The starting design was a 115-residue nanobody modelled against a mostly helical surface of a tetratricopeptide repeat protein from Nostoc sp., with all three of its CDR loops touching the target. Every structure and every judgment about binding here came from computation, not from experiment.

Target sequence: MLFIKFSCVAAYPHHESQSLSQFSYLHSALGEIPQAIDYGEQALAIAQNVNNSLFKGIALAVLGLAYLEAGKFVHSLRFIVASFIALPPWRGGDSKLLLALILKRFFKYLSKLSFIHLKKFIE

Starting nanobody sequence: QVQLVESGGALVQPGGSLRLSCAASGFTFKIASVRWYRQAPGKEREWVAGMYLEIDLTSYEDSVKGRFTISRDDARNTVYLQMNSLKPEDTAVYYCNVLSTRQYWGQGTQVTVSS

Modelled complex:
């Protein structure tokens, strides 16, 4: 399993942040939301401490996905916006594609909500 | 040296209120999030509330939402948990947890809500 191999790379902080973001994304895809949030939080903490905007943006994006899959749409939007701010405009093309796909899914869910539910969602 | 010191735990009657404090010191790295956990006798430790500091976002476990409020005082490097409308089910040791480059735990503070 690739998870064990990524764990072995954890001795290098910037690679560790990237690997943890990958684990977060994978767990979201598997519906394992607590693990997805846990890995995303660890990825973000490391990225902040190595002061790397690309890895911070990636970690924020996968946290946005995890909270979206958890049905916490206001939390998800907060992370998506923070990810967009953190990602460098001249780098992170694949990361911006990931963010765009998360935003597309976010607005798909939003379009199914009634006005009353939409008000609760924004709060 | 990193230290987390919880305080404010006490014995209170049902319906009462308490404010827990978690004073952080000795951190050389940025703090990403702070969390409160609790552990009742014979139970596993459970997450109660958390805060992502950079984006100022709070989250609560469903059973405490609307009764508990997490807040912070950056000048004192302290995080608070305001606990209102306390129930006997809230009886536990409450732990502060800080995520920086890794997790750090406080020693715990006892909250007892007696009928």
């Amino acid at each position: 399993m690739l998870f064990i191999k990524f764990s072995c790379v954890a001795a290098y902080p910037h690679h560790e942040s990237q690997s943890l973001s990958q684990f977060s994304y994978l767990h979201s895809a598997l519906g394992e939301i607590p693990q997805a949030i846990d890995y995303g939080e660890q990825a973000l903490a490391i990225a902040q401490n190595v002061n790397n905007s690309l890895f911070k943006g990636i970690a924020l994006a996968v946290l946005g996905l995890a909270y979206l899959e958890a049905g916490k749409f206001v939390h998800s939007l907060r992370f998506i916006v923070a990810s967009f701010i953190a990602l460098p405009p001249w780098r992170g093309g694949d990361s911006k594609l990931l963010l765009a796909l998360i935003l597309k899914r976010f607005f798909k869910y939003l379009s199914k909500l009634s006005f009353i539910h939409l008000k609760k969602f924004i709060e | 040296q990193v230290q987390l010191v919880e305080s404010g735990g006490a014995l209170v009657q049902p319906g009462g209120s308490l404010r827990l404090s978690c004073a952080a010191s000795g951190f050389t790295f940025k703090i990403a999030s702070v969390r409160w956990y609790r552990q009742a006798p014979g139970k596993e430790r459970e997450w109660v509330a958390g805060m992502y500091l950079e984006i100022d976002l709070t989250s609560y476990e469903d059973s405490v939402k609307g009764r508990f409020t997490i807040s912070r005082d950056d000048a004192r490097n302290t995080v608070y948990l305001q606990m209102n409308s306390l129930k006997p089910e809230d009886t536990a040791v409450y732990y502060c947890n800080v995520l920086s480059t890794r997790q750090y735990w406080g020693q715990g503070t006892q909250v007892t809500v007696s009928s």

With residues numbered sequentially along each chain, rather than by an antibody scheme, the nanobody's CDR1 placed Phe29 and Lys30 at target Asn49, Ala32 against target Ala45, and Arg35 in a salt bridge with target Glu41. In CDR2, Tyr52 lay among the target's Glu41, Tyr67 and Phe79, Glu54 reached its Gln48 and Lys56, and Ile55, Leu57, Thr58 and Ser59 covered a patch formed by its His75, Arg78 and Phe79. From CDR3, Leu99 rested on target Glu41 and Ala45, and Thr101 on target Asn49.

The first variant, Phe29→Gly in the nanobody's CDR1, scored far above the starting design. The phenylalanine ring had leaned on target Asn49, whereas glycine only grazed it, so the contacts alone did not explain the gain. A bulky aromatic ring may have been a poor neighbour for a polar amide, or glycine's flexible backbone may have let the loop settle more comfortably. This variant became the current lead.

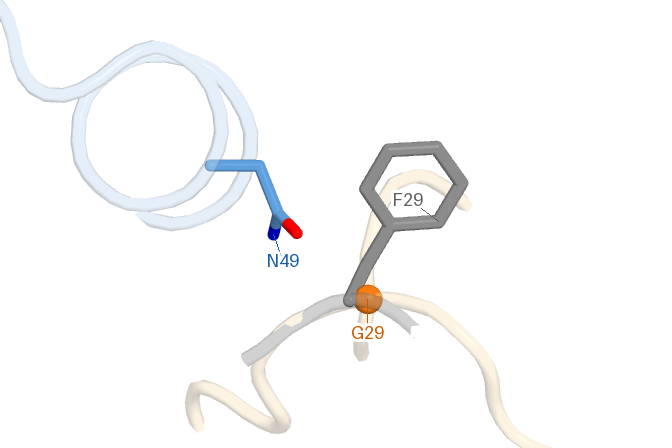
Phe29→Gly beside target Asn49, with the old side chain in gray, the new residue in orange and the target in blue. The close-ups each come from a single predicted structure, whose polar contacts are dashed; a bond that most other predictions lack is treated as absent in the text.

Ser100→Arg in CDR3 gave a predicted loss against the current lead. Serine had only brushed target Ala45 and Asn49, while arginine made a hydrogen bond to Asn49. That bond perhaps failed to repay the cost of confining a long, charged side chain and drawing it partly out of water. Ser100 stayed.

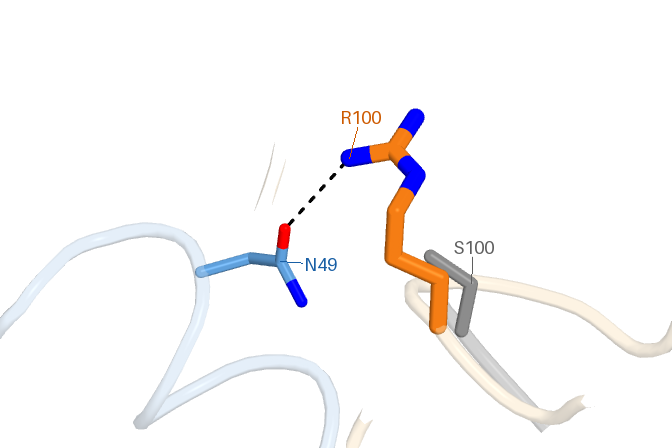
Ser100→Arg, shown with target Asn49.

With Ala32→Pro in CDR1, the modelled interface deteriorated sharply. Alanine's methyl group had sat against target Ala45, but the proline variant could not be placed reliably on the target. Proline restricts the backbone and lacks an amide hydrogen, so it may have distorted the loop. The substitution was dropped.

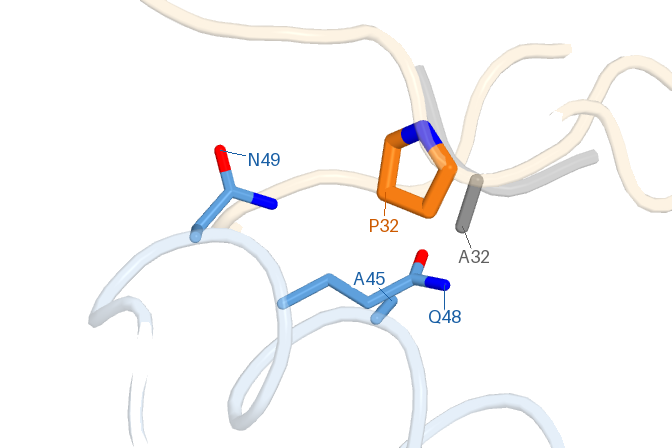
Ala32→Pro near target Ala45, Gln48 and Asn49.

Ile55→Leu in CDR2 was expected to help binding. Both residues made a backbone hydrogen bond to target Arg78 and lay against Phe79, but leucine also reached target Ala82. These side chains are isomers, with leucine branching one carbon farther from the backbone, and that shape apparently fitted the nonpolar patch more fully. Leu55 joined Gly29 in the current lead.

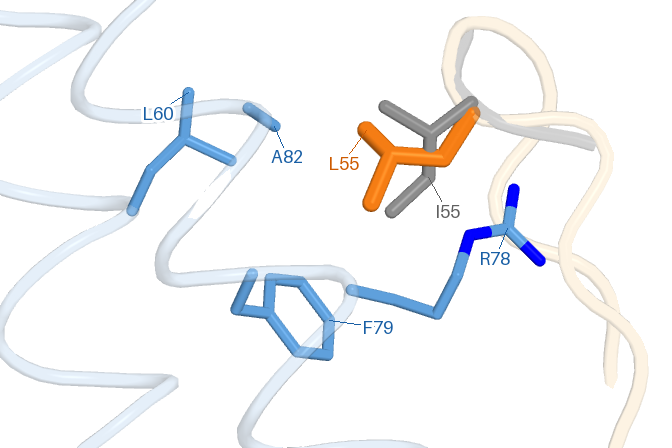
Ile55→Leu among target Leu60, Arg78, Phe79 and Ala82.

Leu57→Ile, also in CDR2, scored below the current lead. Leucine had spanned target His75, Arg78 and Phe79; isoleucine held on to Arg78 and Phe79 but lost His75. Since size and hydrophobicity hardly changed, moving the branch toward the backbone was the likely cause. Leu57 was retained.

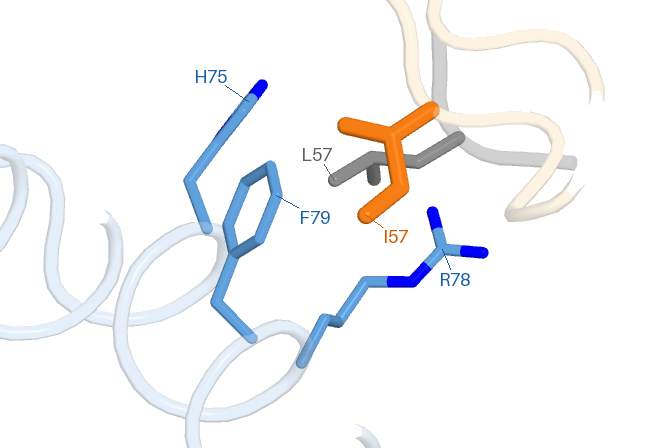
Leu57→Ile with target His75, Arg78 and Phe79.

Tyr52→Gly in CDR2 brought a large predicted loss. Tyrosine had hydrogen-bonded to target Glu41 and Tyr67 while nestling against both and against Phe79, and glycine kept only a faint touch on Glu41. Elsewhere, the nanobody gained a hydrogen bond from Ser33 to target Glu41, a salt bridge from Arg35 to target Asp38, and contact between Glu54 and target Leu44. However, it lost a hydrogen bond that Lys30 had by then formed with target Asn51, along with the Thr58 backbone bond to target His75. The scattered gains seemingly could not replace a well-seated ring, and Tyr52 stayed.

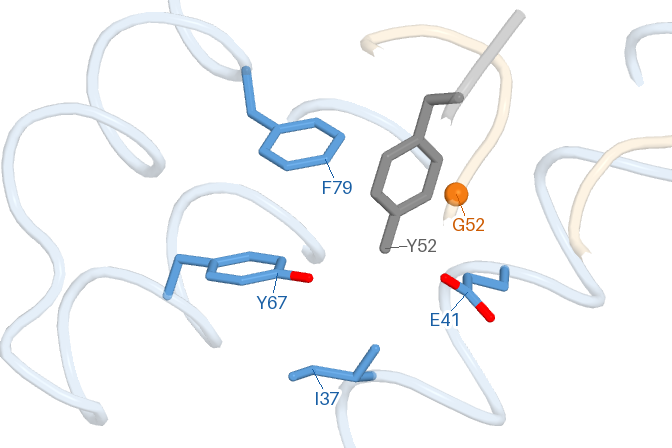
Tyr52→Gly amid target Ile37, Glu41, Tyr67 and Phe79.

With Arg102→Gly in CDR3, the modelled interface improved. Neither residue made lasting contact with the target, but other contacts shifted. Nanobody Arg35 gained a salt bridge to target Asp38, the Ser100 backbone gained a hydrogen bond to target Asn49, and Leu99 exchanged target Ala45 for Gln42. The benefit was probably indirect, with glycine allowing CDR3 to sit differently along the helix. The current lead now carried Gly29, Leu55 and Gly102.

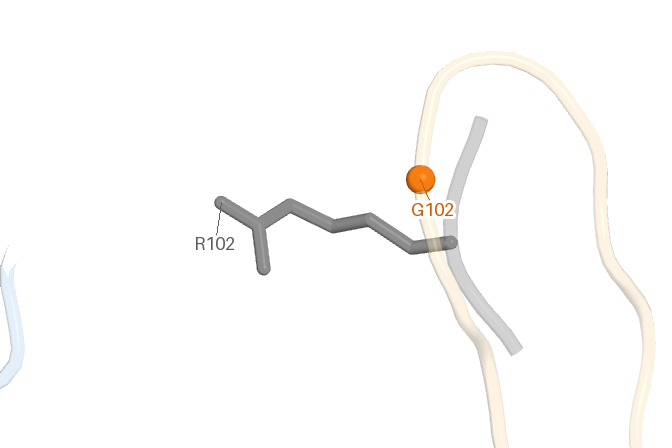
Arg102→Gly, with no target residue near enough to be drawn.

Leu57→Ser scored far below this new lead. Serine made a hydrogen bond to target His75 but gave up leucine's packing across His75, Arg78 and Phe79. Nanobody Tyr52 also left target Glu41 for Leu44 and Gln48, and Lys30 lost its bond to target Asn51. A small polar residue seemed unable to cover the patch or keep the rest of CDR2 in position. The lead was unchanged.

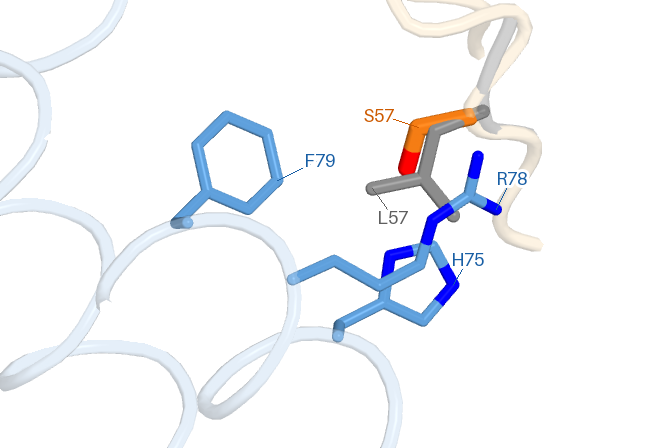
Leu57→Ser beside target His75, Arg78 and Phe79.

Ala32→Pro, now tried with Leu55 and Gly102 present, again produced a large predicted loss. Where alanine had rested on target Ala45, the proline variant yielded no dependable binding arrangement. The same result in two backgrounds suggested a local intolerance of proline, though there were no reliable contacts to show its cause. Ala32 remained.

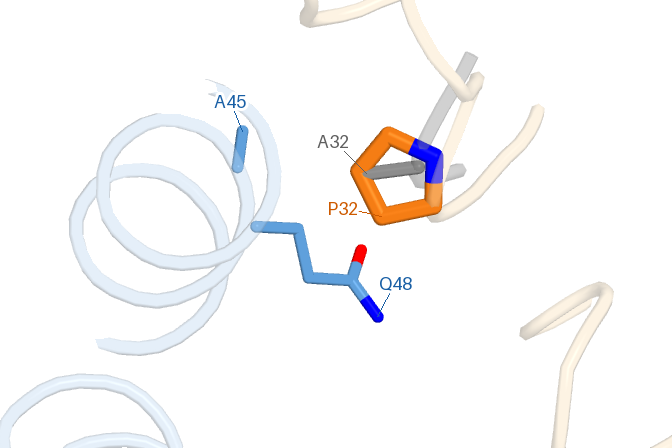
Ala32→Pro, shown with target Ala45 and Gln48.

Tyr52→Phe was expected to hurt binding. The ring still lay against target Glu41, Tyr67 and Phe79, and even reached Leu63, but removing the hydroxyl removed the hydrogen bonds to Glu41 and Tyr67. The loss was smaller than glycine's had been against the earlier lead, suggesting that both the ring and its polar tip contributed. Tyrosine was kept.

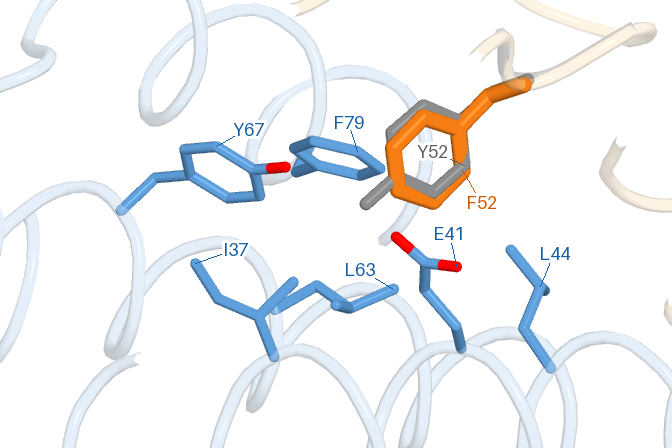
Tyr52→Phe among target Ile37, Glu41, Leu44, Leu63, Tyr67 and Phe79.

Under Leu57→Asp, the modelled interface deteriorated. Aspartate maintained contact with target His75, Arg78 and Phe79, adding a hydrogen bond to His75 and a salt bridge to Arg78. Yet nanobody Tyr52 shifted toward target Leu44 and Gln48, losing its hold on Glu41 and its hydrogen bond to Tyr67. An attractive local charge pair was probably outweighed by this disturbance, which resembled the one seen with serine. The variant was set aside.

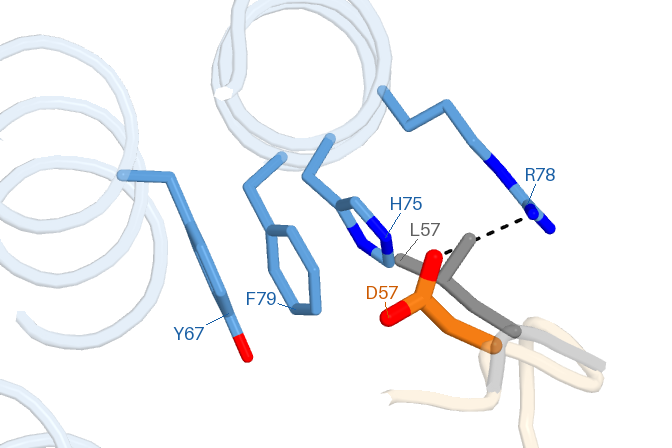
Leu57→Asp with target Tyr67, His75, Arg78 and Phe79.

For Leu57→Tyr, the predicted loss was large. Tyrosine covered the same target residues as leucine and hydrogen-bonded to His75. Around it, however, the backbone bonds from nanobody Leu55 to target Arg78 and from Thr58 to target His75 disappeared, as did the packing of Tyr52 against target Tyr67. The bigger, rigid ring may have propped CDR2 away from the surface. Leucine again stayed.

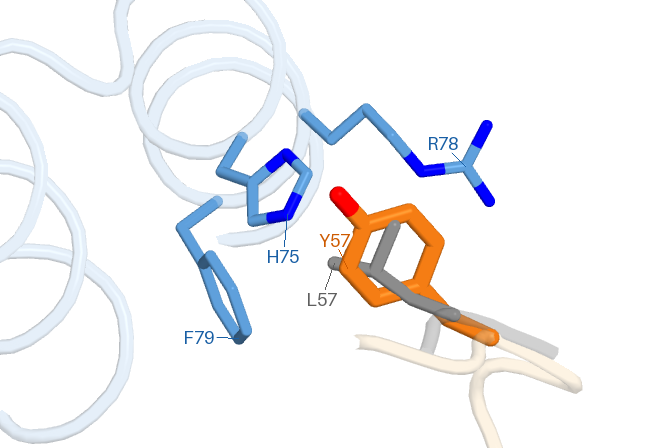
Leu57→Tyr next to target His75, Arg78 and Phe79.

Arg35→Tyr in CDR1 scored far below the current lead. Arginine had formed salt bridges with target Asp38 and Glu41, about a helical turn apart, whereas the tyrosine variant had no trustworthy placement on the target. A neutral ring cannot balance those carboxylates, so the missing positive charge was a plausible cause. Arg35 was retained.

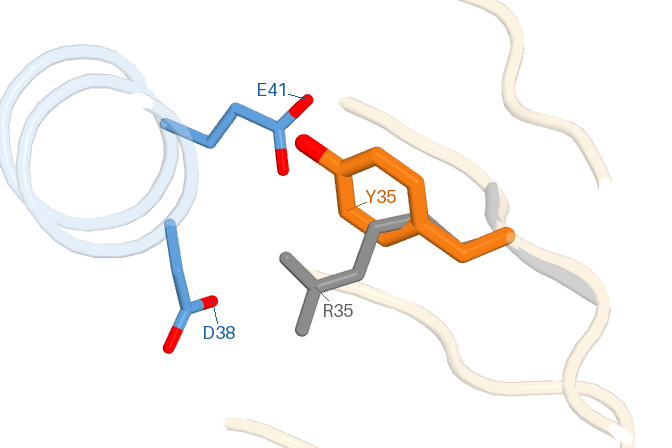
Arg35→Tyr laid onto the lead's pose, with target Asp38 and Glu41.

Leu55→Ile, which restored the starting residue, was expected to hurt considerably. The backbone bond to target Arg78 and the contact with Phe79 survived, but the contact with Ala82 did not. Nanobody Ser59 regained a hydrogen bond to target His75, while the changes that had accompanied Gly102 came undone: Arg35 lost target Asp38, Ser100 lost its backbone bond to target Asn49, and Leu99 returned from target Gln42 to Ala45. This wider shift might explain why the reversal cost more than the original substitution had gained. The lead kept Leu55.

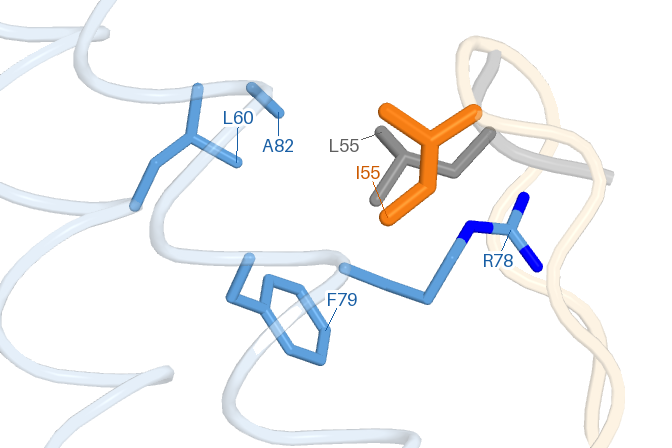
Leu55→Ile near target Leu60, Arg78, Phe79 and Ala82.

Leu57→Met scored about level with the current lead. Methionine lay across target His75, Arg78 and Phe79 just as leucine had. New hydrogen bonds joined nanobody Lys30 to the backbone of target Gln48 and Ser59 to target Tyr67, without a net predicted benefit. A flexible, nonpolar side chain of similar size appeared to be an adequate stand-in, but the lead stayed as it was.

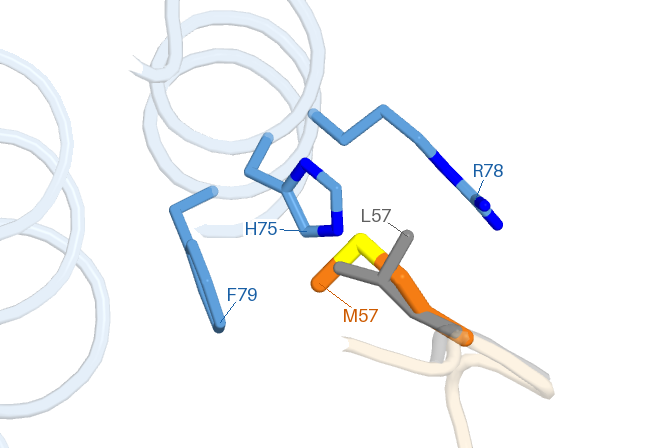
Leu57→Met alongside target His75, Arg78 and Phe79.

With Leu99→Arg in CDR3, the modelled interface deteriorated greatly. Arginine preserved leucine's contacts with target Glu41 and Gln42 and formed salt bridges to Asp38 and Glu41. However, nanobody Arg35 lost its own bridge to Asp38, Lys30 lost its bond to target Asn51, and framework Asp62 lost a salt bridge with target Lys72. The new arginine probably competed for an acidic patch that Arg35 already served. Leu99 was kept.

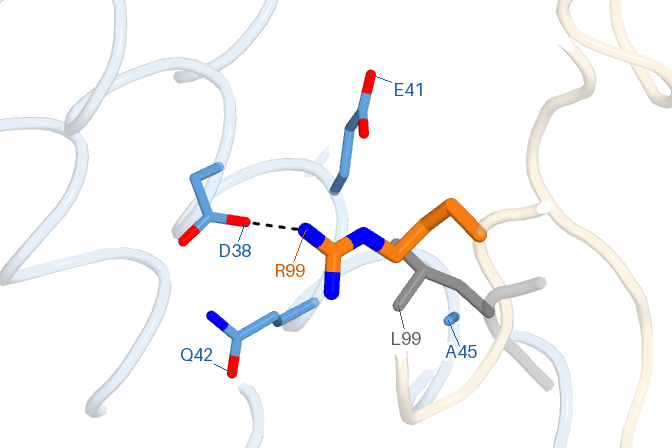
Leu99→Arg with target Asp38, Glu41, Gln42 and Ala45.

Leu55→Asp led to a large predicted loss. Leucine had fitted against target Phe79 and Ala82, while the aspartate variant could not be positioned with any certainty. Bringing a carboxylate onto that nonpolar surface would probably be costly, even with target Arg78 nearby. The substitution was not carried forward.

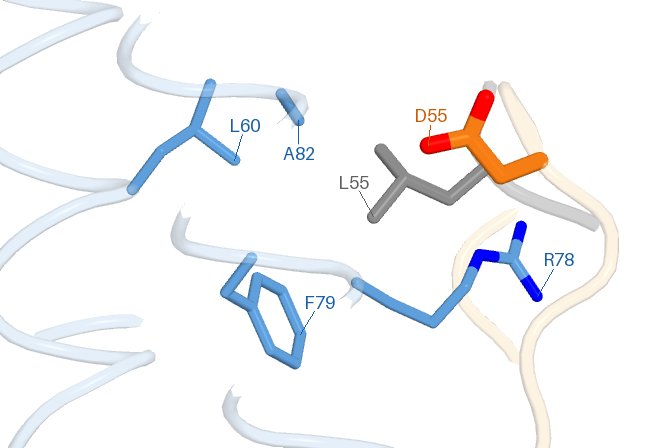
Leu55→Asp laid onto the lead's pose, with target Leu60, Arg78, Phe79 and Ala82.

The best design overall was Phe29→Gly + Ile55→Leu + Arg102→Gly. It scored far above the starting nanobody, and its interface was predicted with confidence.

Final nanobody sequence: QVQLVESGGALVQPGGSLRLSCAASGFTGKIASVRWYRQAPGKEREWVAGMYLELDLTSYEDSVKGRFTISRDDARNTVYLQMNSLKPEDTAVYYCNVLSTGQYWGQGTQVTVSS

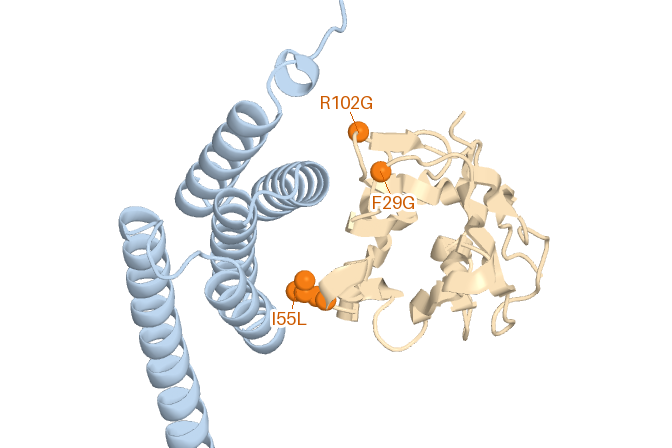
The whole final complex, with the target in pale blue, the nanobody in pale orange and the substituted residues as orange spheres.

The predictions favored a binder whose CDR2 closely matched the surface around target Phe79. That meant tyrosine at binder position 52, with a ring for packing and a hydroxyl for target Glu41 and Tyr67; leucine at 55, reaching target Ala82; and leucine or methionine at 57, spanning target His75, Arg78 and Phe79. They also favored arginine at 35 facing target Asp38 and Glu41, with neutral Leu99 nearby and small Ala32 against target Ala45. Glycine was preferred to the original large residues at 29 and 102, where it made little or no contact. Binder Lys30, Glu54, Thr58 and Asp62 supplied further polar contacts, and Lys65 sat near the like charge of target Lys72, but none of these was varied.

The predictions disfavored proline at 32, tyrosine at 35, removal of the ring or hydroxyl at 52, isoleucine or aspartate at 55 or 57, serine or tyrosine at 57, and an added arginine at 99 or 100. Several of those substitutions made a new hydrogen bond or salt bridge and still scored lower. On this target, the modelled interface rewarded side chains that fitted their own patch while leaving the main contacts of their neighbours intact.